# A two-helix minibinder against a response regulator

The target is a response regulator transcription factor from Alphaproteobacteria, or possibly one domain of it.

Target sequence: MSVLSPSPSTIVLVEDDEAVRSALTFTLQLEGWTVIGLASGEALLEMALPAGPTCLVLDQLLEGISGLDALSALRERAVTAPAILITTHPPAAVRRRARSLGATLIEKPLLSDRLLATIRRDLAA

The starting design is a 65-residue minibinder: MEAIEELYRINMERAQAYAEILREFPDRSSPSVRRLHRILRILARVNMRLAQAFAEIRREARRRQ

Backbone model:
């Protein structure tokens, strides 16, 4: 790894609503990250993750498999990329499962800088 | 519902305009330019937070059907 290799870190965002996905993609791009936006958990499981530093941002409620189902499948493939789960009013079972899969859980609405700060921390580690 | 969609678009358009300015003036060597850059980033973030909120309201309304 070269100290002079300034490849931007990549955010893989999974969000099925096009308007929500567009707004989040723009927000993340403004911070300087490369963003790959996907409409489904299935699309996430079909892609090859980028080679450089990568953070996953997953909506839990998706039309197909859930964000945590997708993350679970990736963890079974030994994918260790940091993951952030975004969701509304998560029940205790969702909170426990996110913790067991090593995902940071952030509750909607995303009105604070918590998402951006978490991404920065995860990519710096 | 029509108002929610309009507010989403307005906030997206404003944020895009601020981001365009940030791209066109990337040099931050001047204190005045750094201050403008900070202000435009704050404004873009506020507009994006509002756009996200309006998009979620629309999505939740559709899911209630």
């Amino acid at each position: 790894m070269s100290v002079l290799s300034p490849s931007p870190s990549t955010i893989v965002l999974v969000e099925d609503d096009e308007a929500v996905r567009s707004a989040l993609t723009f927000t993340l791009q403004l911070e300087g990250w490369t963003v790959i936006g996907l409409a489904s958990g299935e699309a996430l499981l079909e892609m090859a993750l980028p080679a450089g530093p990568t953070c996953l941002v997953l909506d839990q409620l998706l039309e197909g498999i859930s964000g945590l189902d997708a993350l679970s499948a990736l963890r079974e493939r030994a994918v260790t990329a940091p993951a952030i789960l975004i969701t509304t009013h998560p029940p205790a079972a969702v909170r426990r499962r996110a913790r067991s899969l090593g995902a940071t859980l952030i509750e909607k609405p995303l009105l604070s800088d918590r998402l951006l700060a978490t991404i920065r921390r995860d990519l710096a580690a | 519902m029509e108002a929610i969609e309009e507010l989403y678009r307005i906030n997206m358009e404003r944020a895009q305009a601020y981001a365009e300015i940030l791209r066109e003036f990337p040099d931050r060597s001047s204190p005045s330019v750094r201050r403008l850059h900070r202000i435009l980033r704050i404004l873009a973030r506020v507009n994006m937070r509002l756009a996200q909120a309006f998009a979620e309201i629309r999505r939740e309304a559709r899911r209630r059907q």

The binder meets the target with two helices. On helix 1, Tyr8, Met12, Ala15, Gln16 and Ala19 lie along the target helix running from its own Ala19 to Phe26. Helix 2 stretches from Arg41, beside target Leu30, past a largely nonpolar middle, to Arg58 and Arg59 among the target's acidic residues. All structures and binding outcomes here are computed, and none has been measured.

## The central helix and its edges

Round 1 replaces the binder's Ala55 with Leu and Glu56 with Met. Scored against the starting design, the variant is predicted to bind far worse. Ala55 originally rests on target Ala19 and Val20, and Glu56 forms a salt bridge with target Lys108. The variant cannot be placed reliably on the target, and the effects of added bulk and lost charge cannot be separated.

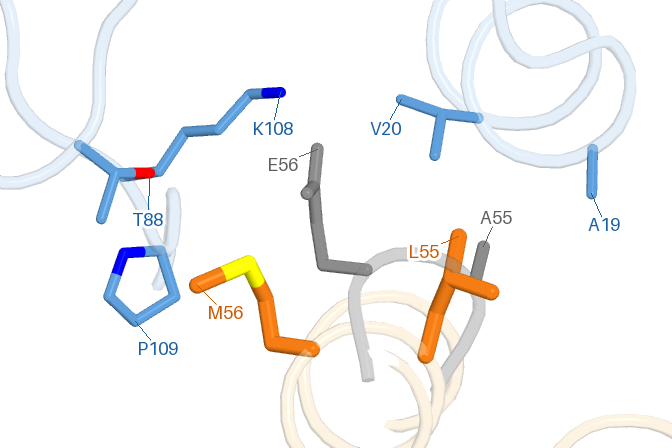
Ala55 to Leu and Glu56 to Met near target Ala19, Val20 and Lys108, with old side chains gray, new ones orange and target residues blue. The close-ups each come from a single predicted structure, whose polar contacts are dashed; the text follows the consensus of the predictions, so the two can differ.

Round 2 takes the binder's Ala19 to Phe. The model suggests that this leaves affinity about where it was. The ring keeps the contact with target Phe26 and reaches Leu30, but the extra nonpolar contact brings no evident benefit.

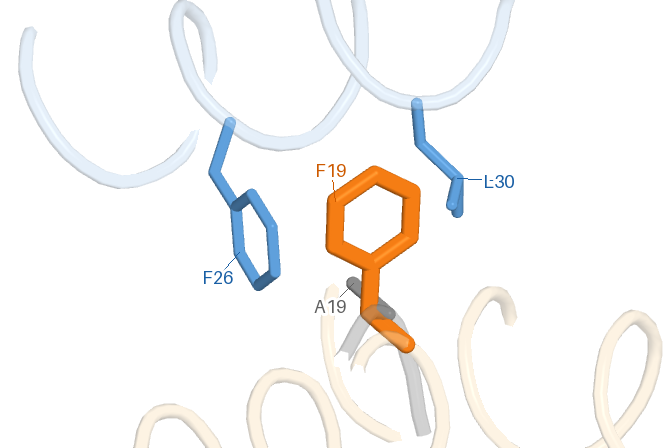
Binder Ala19 to Phe beside target Phe26 and Leu30.

When round 3 introduces Gln52 to Tyr, predicted binding improves. Gln52 touches target Ala23 and Leu24 and hydrogen-bonds to Thr27, whereas Tyr lies against target Val20, Leu24 and Leu110. Covering this hydrophobic patch plausibly outweighs the lost hydrogen bond. Binder Arg63 also gains a salt bridge with target Asp16. The Tyr52 design becomes the running best.

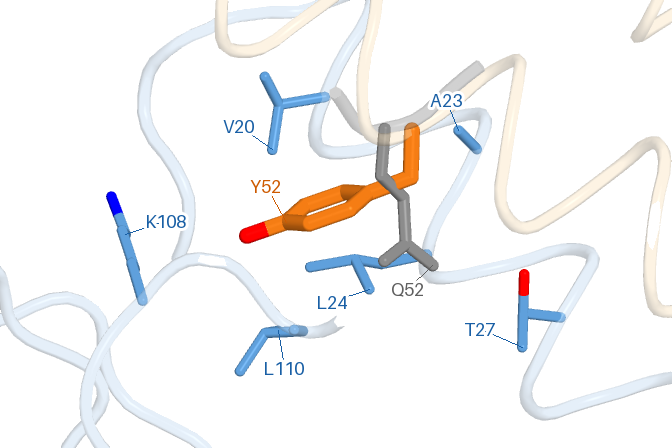
Gln52 to Tyr among target Val20, Leu24, Thr27 and Leu110.

Round 4 scores Tyr52 to Ile with Ala55 to Met against the running best. Binding is computed to be worse. Ile touches target Ala23 and Leu24 but gives up Val20 and Leu110, while Met finds only the partners Ala55 already has. Binder Glu56, Arg59 and Arg63 also lose contacts. Either replacement could be responsible, and Tyr52 and Ala55 stay.

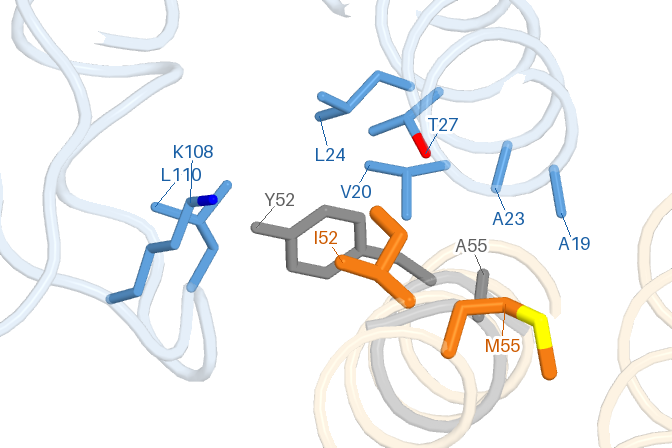
Tyr52 to Ile and Ala55 to Met near target Ala19, Val20, Ala23 and Leu24.

Round 5 tries Ala44 to Tyr on helix 2. The model suggests much lower affinity. Ala44 sits against target Leu30, and with Tyr there no dependable bound arrangement emerges. The ring may be too large for the space between the helices.

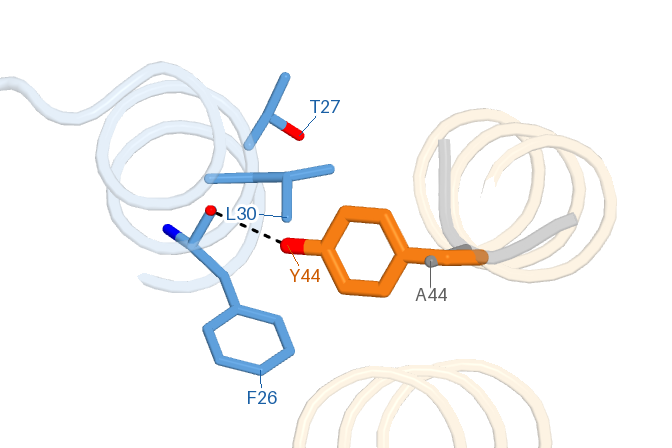
Ala44 to Tyr near target Phe26, Thr27 and Leu30.

When round 6 introduces binder Ala19 to Tyr and Glu56 to Phe, predicted binding is essentially unchanged. Tyr19 turns a glancing approach to target Phe26 and Leu30 into fuller contact. Phe56 gives up the salt bridge and lies against target Lys108 and Pro109. Binder Tyr52 engages more of the target's Pro109 to Leu111 loop, while Arg63 loses its salt bridge. Gains and losses may cancel, and neither replacement is kept.

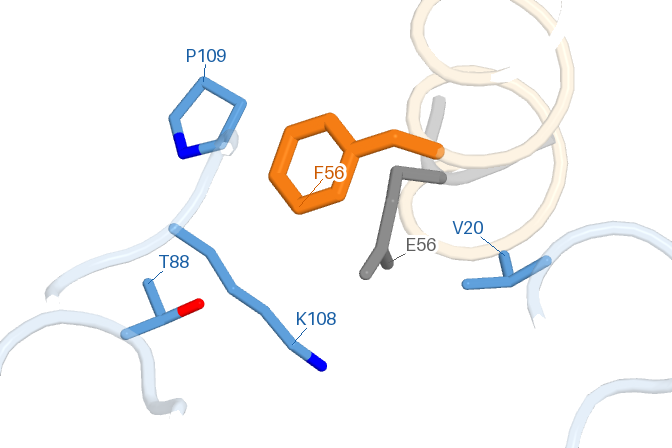
Glu56 to Phe near target Val20, Lys108 and Pro109.

## Charged residues and close contacts along the helices

Round 7 scores Arg45 to Gln with Arg59 to Lys. Predicted binding is about equal to that of the running best. Gln45 trades a salt bridge with target Glu31 for a hydrogen bond and touches Leu30. Lys59 reproduces the arginine's salt bridges with target Glu15, Asp16 and Asp59, suggesting that either positive side chain suits this cluster. Both arginines stay.

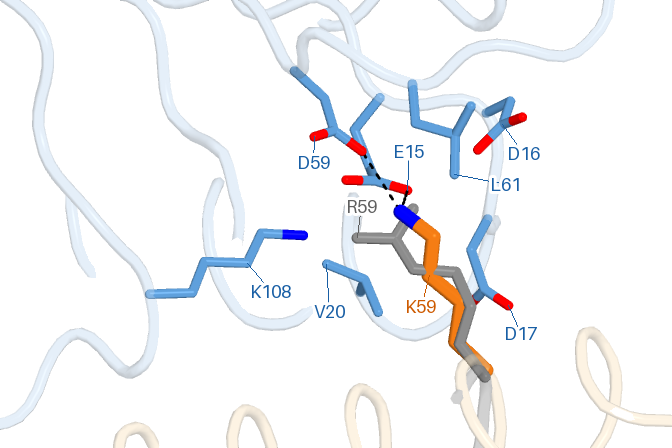
Arg59 to Lys among target Glu15, Asp16, Asp17 and Asp59.

Round 8 makes Ala55 to Leu alone. The model suggests far lower affinity. The snug alanine contact with target Ala19 and Val20 gives way to a complex that cannot be modelled with confidence. Leu55 is therefore enough to produce a drop like that in round 1, probably by crowding the interface.

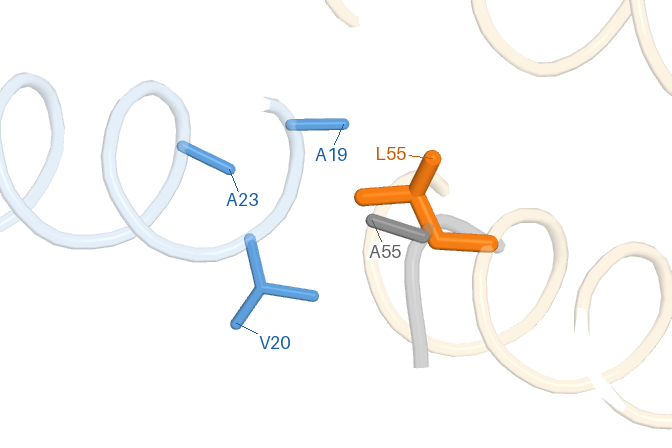
Ala55 to Leu facing target Ala19, Val20 and Ala23.

When round 9 introduces Tyr8 to Arg and Ala44 to Ile, predicted binding weakens. Arg8 still touches target Ala19 but lacks the tyrosine's hydrogen bond to its backbone. Ile44 only grazes target Phe26 and Leu30, and binder Met12 leaves target Ser22. Both sites seem less well fitted, though their shares of the loss are unknown.

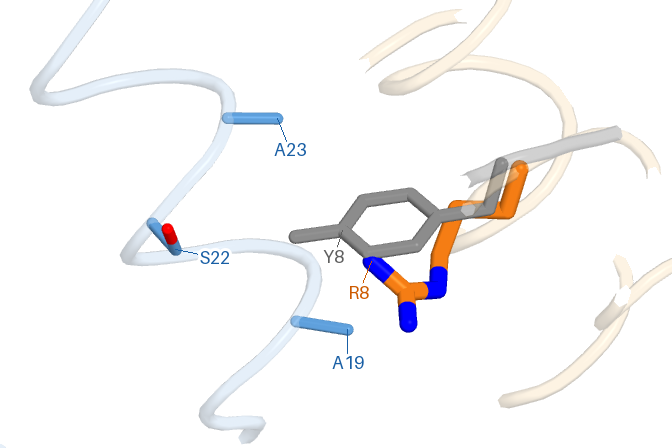
Tyr8 to Arg near target Ala19, Ser22 and Ala23.

Round 10 scores Ala55 to Leu with Arg58 to Met. Binding is computed to be far worse. Leu55 does reach target Ala19 and Val20 here, but Met58 loses the salt bridge to target Asp17 and finds no lasting partner. Binder Tyr8 and Met12 lose contacts too. Since Leu55 alone is so costly, this says little about Arg58.

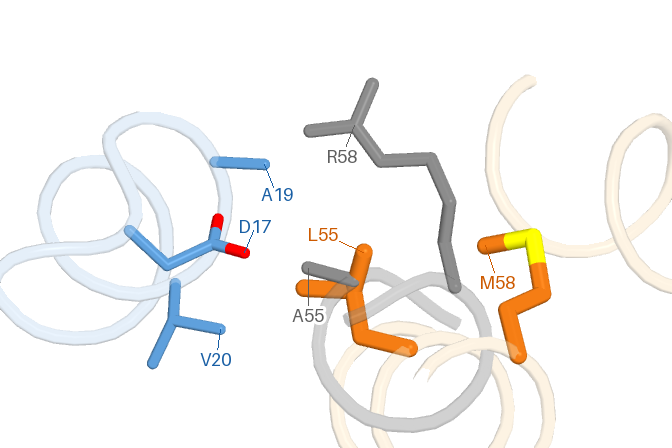
Ala55 to Leu and Arg58 to Met near target Asp17, Ala19 and Val20.

Round 11 takes Ala55 to Val. The model suggests a large fall in affinity. Val touches target Ala19 and Val20 just as Ala does, so the contacts do not explain the result. A tight space, or valine's lower preference for helices, may contribute.

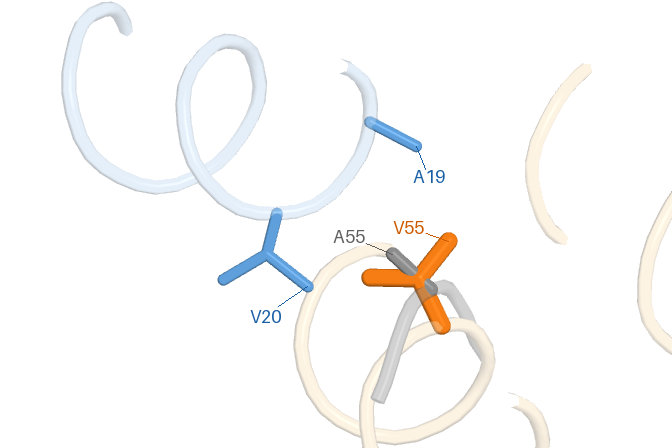
Ala55 to Val against target Ala19 and Val20.

When round 12 introduces Glu56 to Gly, predicted binding weakens. Glu56 lies against target Val20 and pairs with Lys108, despite the like charge of target Glu15 nearby. Gly only brushes Val20. Lost contact and a more flexible helix are both plausible costs, and the running best remains the round 3 design.

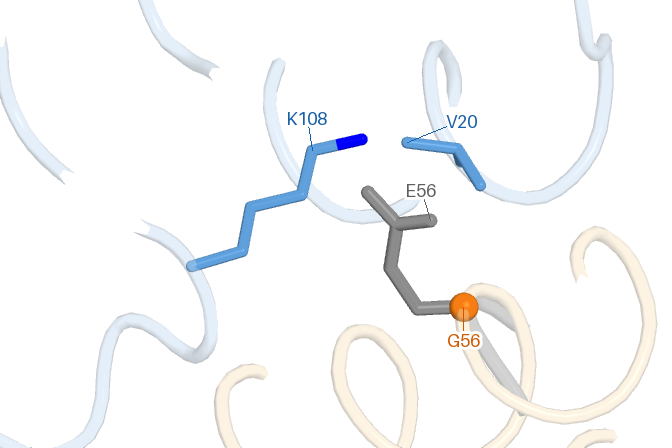
Glu56 to Gly near target Val20 and Lys108.

## Beside the target's Lys108 to Asp113 stretch

Round 13 scores Arg49 to Asp with Tyr52 to Ile. Predicted binding is better. Asp49 gives up the arginine's salt bridge with target Asp113, but touches Leu111 and hydrogen-bonds to both the side chain and backbone of Ser112. A short acceptor plausibly suits this spot. Ile52 settles on target Ala23 and Leu24, as in round 4, and binder Arg45 gains target Leu116. Neither replacement is tested alone, so the credit belongs to the pair, and both enter the running best.

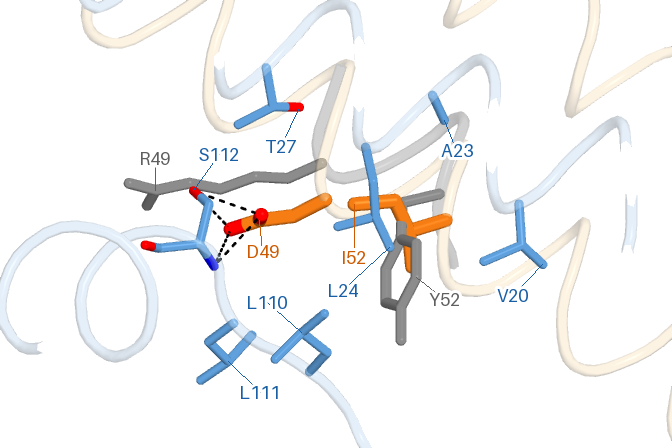
Arg49 to Asp and Tyr52 to Ile near target Ala23, Leu24, Leu111 and Ser112.

Round 14 makes Glu56 to Met alone. The model suggests lower affinity. Met keeps contact with target Val20 and Lys108 and adds Leu110, but cannot form the salt bridge. Binder Arg59 also loses its pairing with target Asp16, and Arg63 comes near the like-charged target Lys108. The added nonpolar contact apparently does not repay these changes, although round 6 shows that the charge can be given up in another combination.

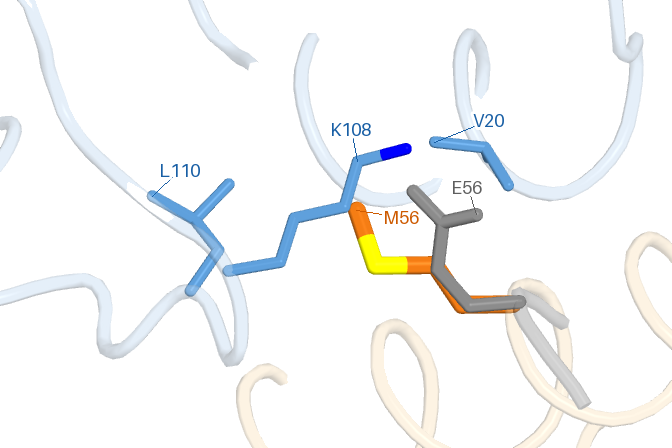
Glu56 to Met among target Val20, Lys108 and Leu110.

When round 15 introduces Ala44 to Met and Ala55 to Trp, predicted binding weakens sharply. Met44 makes fuller contact with target Leu30, and Trp55 adds a hydrogen bond to target Asp17 while still touching Ala19 and Val20. Binder Ala15, however, leaves target Phe26. The bulk may disturb how the helices sit, but the loss cannot be assigned to one replacement.

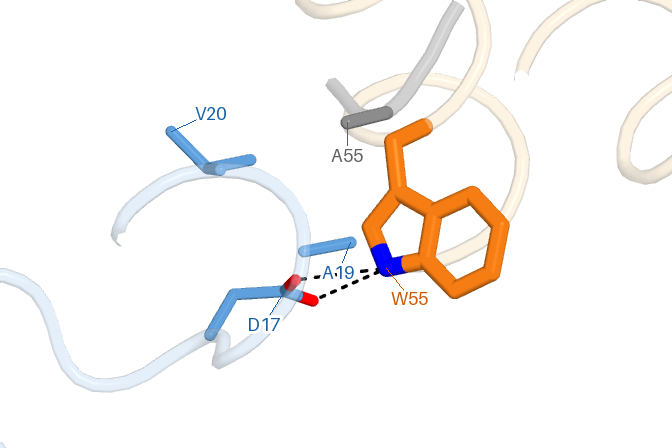
Ala55 to Trp near target Asp17, Ala19 and Val20.

## Around target Phe26, Leu30 and Glu31

Round 16 scores Arg41 to His. Binding is computed to be better. Arg41 hydrogen-bonds to the backbone of target Leu30, whereas His lies against that leucine and hydrogen-bonds to target Glu31. A compact polar ring seems suited to these adjacent nonpolar and acidic residues. His41 joins the running best.

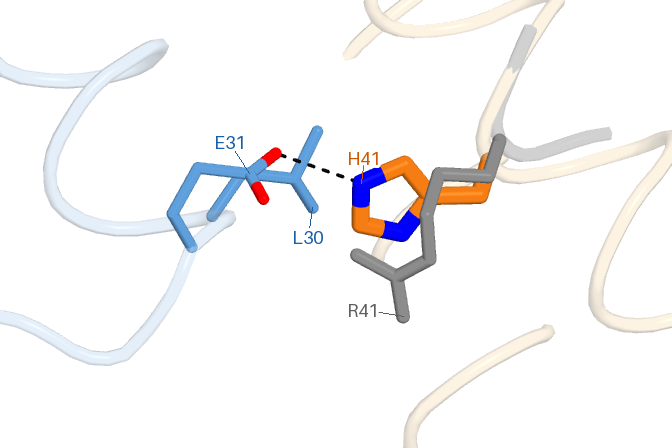
Arg41 to His beside target Leu30 and Glu31.

Round 17 pairs Ala15 to Met with His41 to Phe. The model suggests far lower affinity. Met15 still touches target Phe26, and Phe41 keeps Leu30 but cannot hydrogen-bond to Glu31. The binder shifts, gaining contacts along helix 2 while Met12 leaves target Ala23 and Gln16 leaves target Phe26. Crowding at position 15 or the missing hydrogen bond could be the cause.

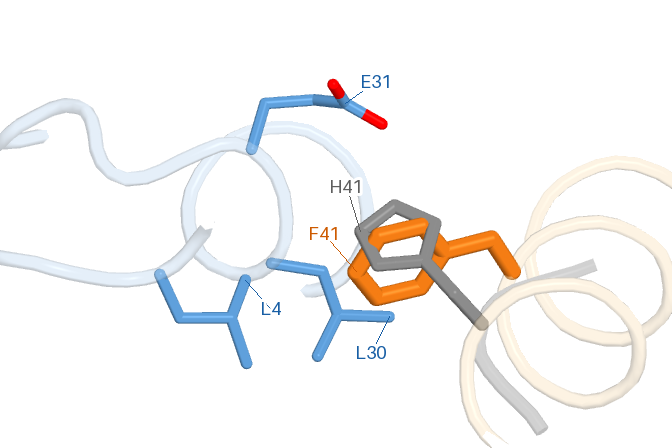
His41 to Phe near target Leu30 and Glu31.

When round 18 introduces Met48 to Gly and Ala53 to Gln, predicted binding improves. Met48 rests on target Ala23 and Phe26, which Gly only skims. Gln53 reaches the backbone of target Leu110 with a hydrogen bond, where Ala had no regular partner. Binder Ala44 makes firmer contact with target Leu30, while Met12 leaves target Ser22. The new bond may help, as may a closer approach of the helix, but the two are not separated. Both replacements are carried forward.

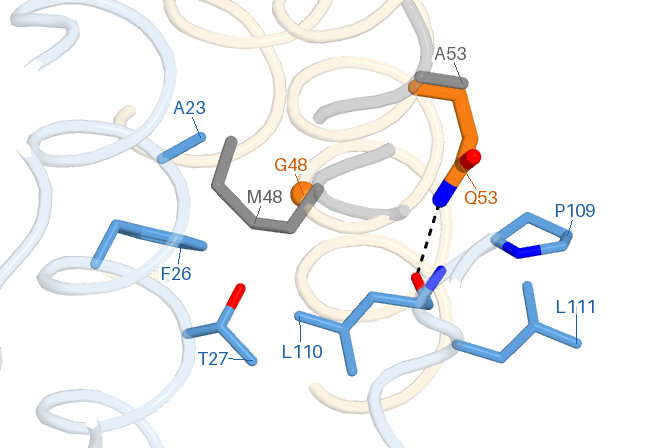
Met48 to Gly and Ala53 to Gln near target Ala23, Phe26 and Leu110.

Round 19 scores Ala44 to Leu with Gln53 to His. Predicted binding is far worse. Leu44 adds target Phe26 to its Leu30 contact, while His53 loses the backbone hydrogen bond and only grazes target Pro109. Despite some gains elsewhere, binder His41 leaves target Leu30 and Glu31, and Arg45 leaves target Leu116. Bulk at position 44 may displace these neighbours, though His53 could also contribute. Neither replacement is kept.

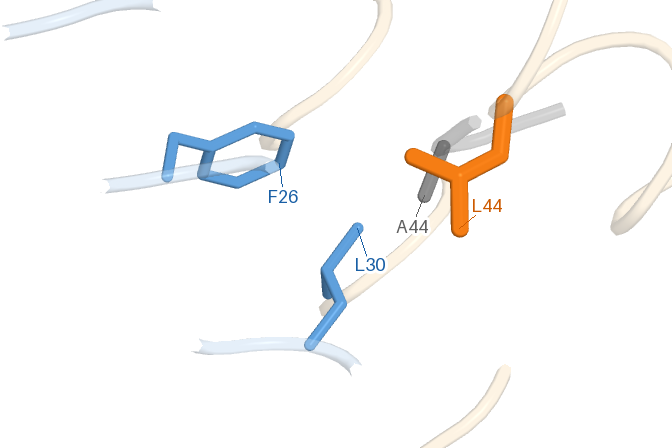
Ala44 to Leu against target Phe26 and Leu30.

## What the predictions favor

The overall best is the round 18 design, with His41, Gly48, Asp49, Ile52 and Gln53. It is predicted to bind far better than the starting design, and its interface is modelled with confidence.

Final sequence: MEAIEELYRINMERAQAYAEILREFPDRSSPSVRRLHRILHILARVNGDLAIQFAEIRREARRRQ

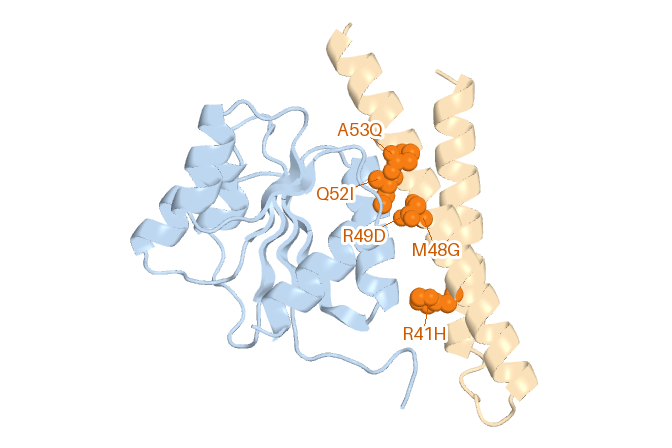
The whole final complex, with the target pale blue, the binder pale orange and side chains that differ from the start as orange spheres.

The predictions favor small side chains where helix 2 runs close to the target's helix. Ala55 against target Ala19 and Val20 is the clearest case, followed by Ala44 against target Leu30: every variant enlarging either fares worse. Gly48 fits the pattern, though it is tested only with Gln53. Position 52 favors a largely hydrophobic side chain over target Leu24, either Tyr or, alongside Asp49, Ile.

Around this core, the models favor well-placed polar groups: His41 at target Leu30 and Glu31 and, within their respective pairs, Asp49 at target Ser112 and Gln53 at the backbone of target Leu110. Glu56, facing target Lys108, is preferred to Gly or Met. The best design also keeps Arg45 by target Glu31 and Asp113, Arg58 by target Asp17, and a positive residue at position 59 in the acidic cluster. On helix 1, Tyr8, Met12, Ala15 and Gln16 continue to cover the target's helix, and binder position 19 accepts an aromatic ring without gain.

The main thing to avoid is adding bulk at positions 44 and 55 for the sake of more contact, since even variants that touch more of the target there are predicted to bind less well.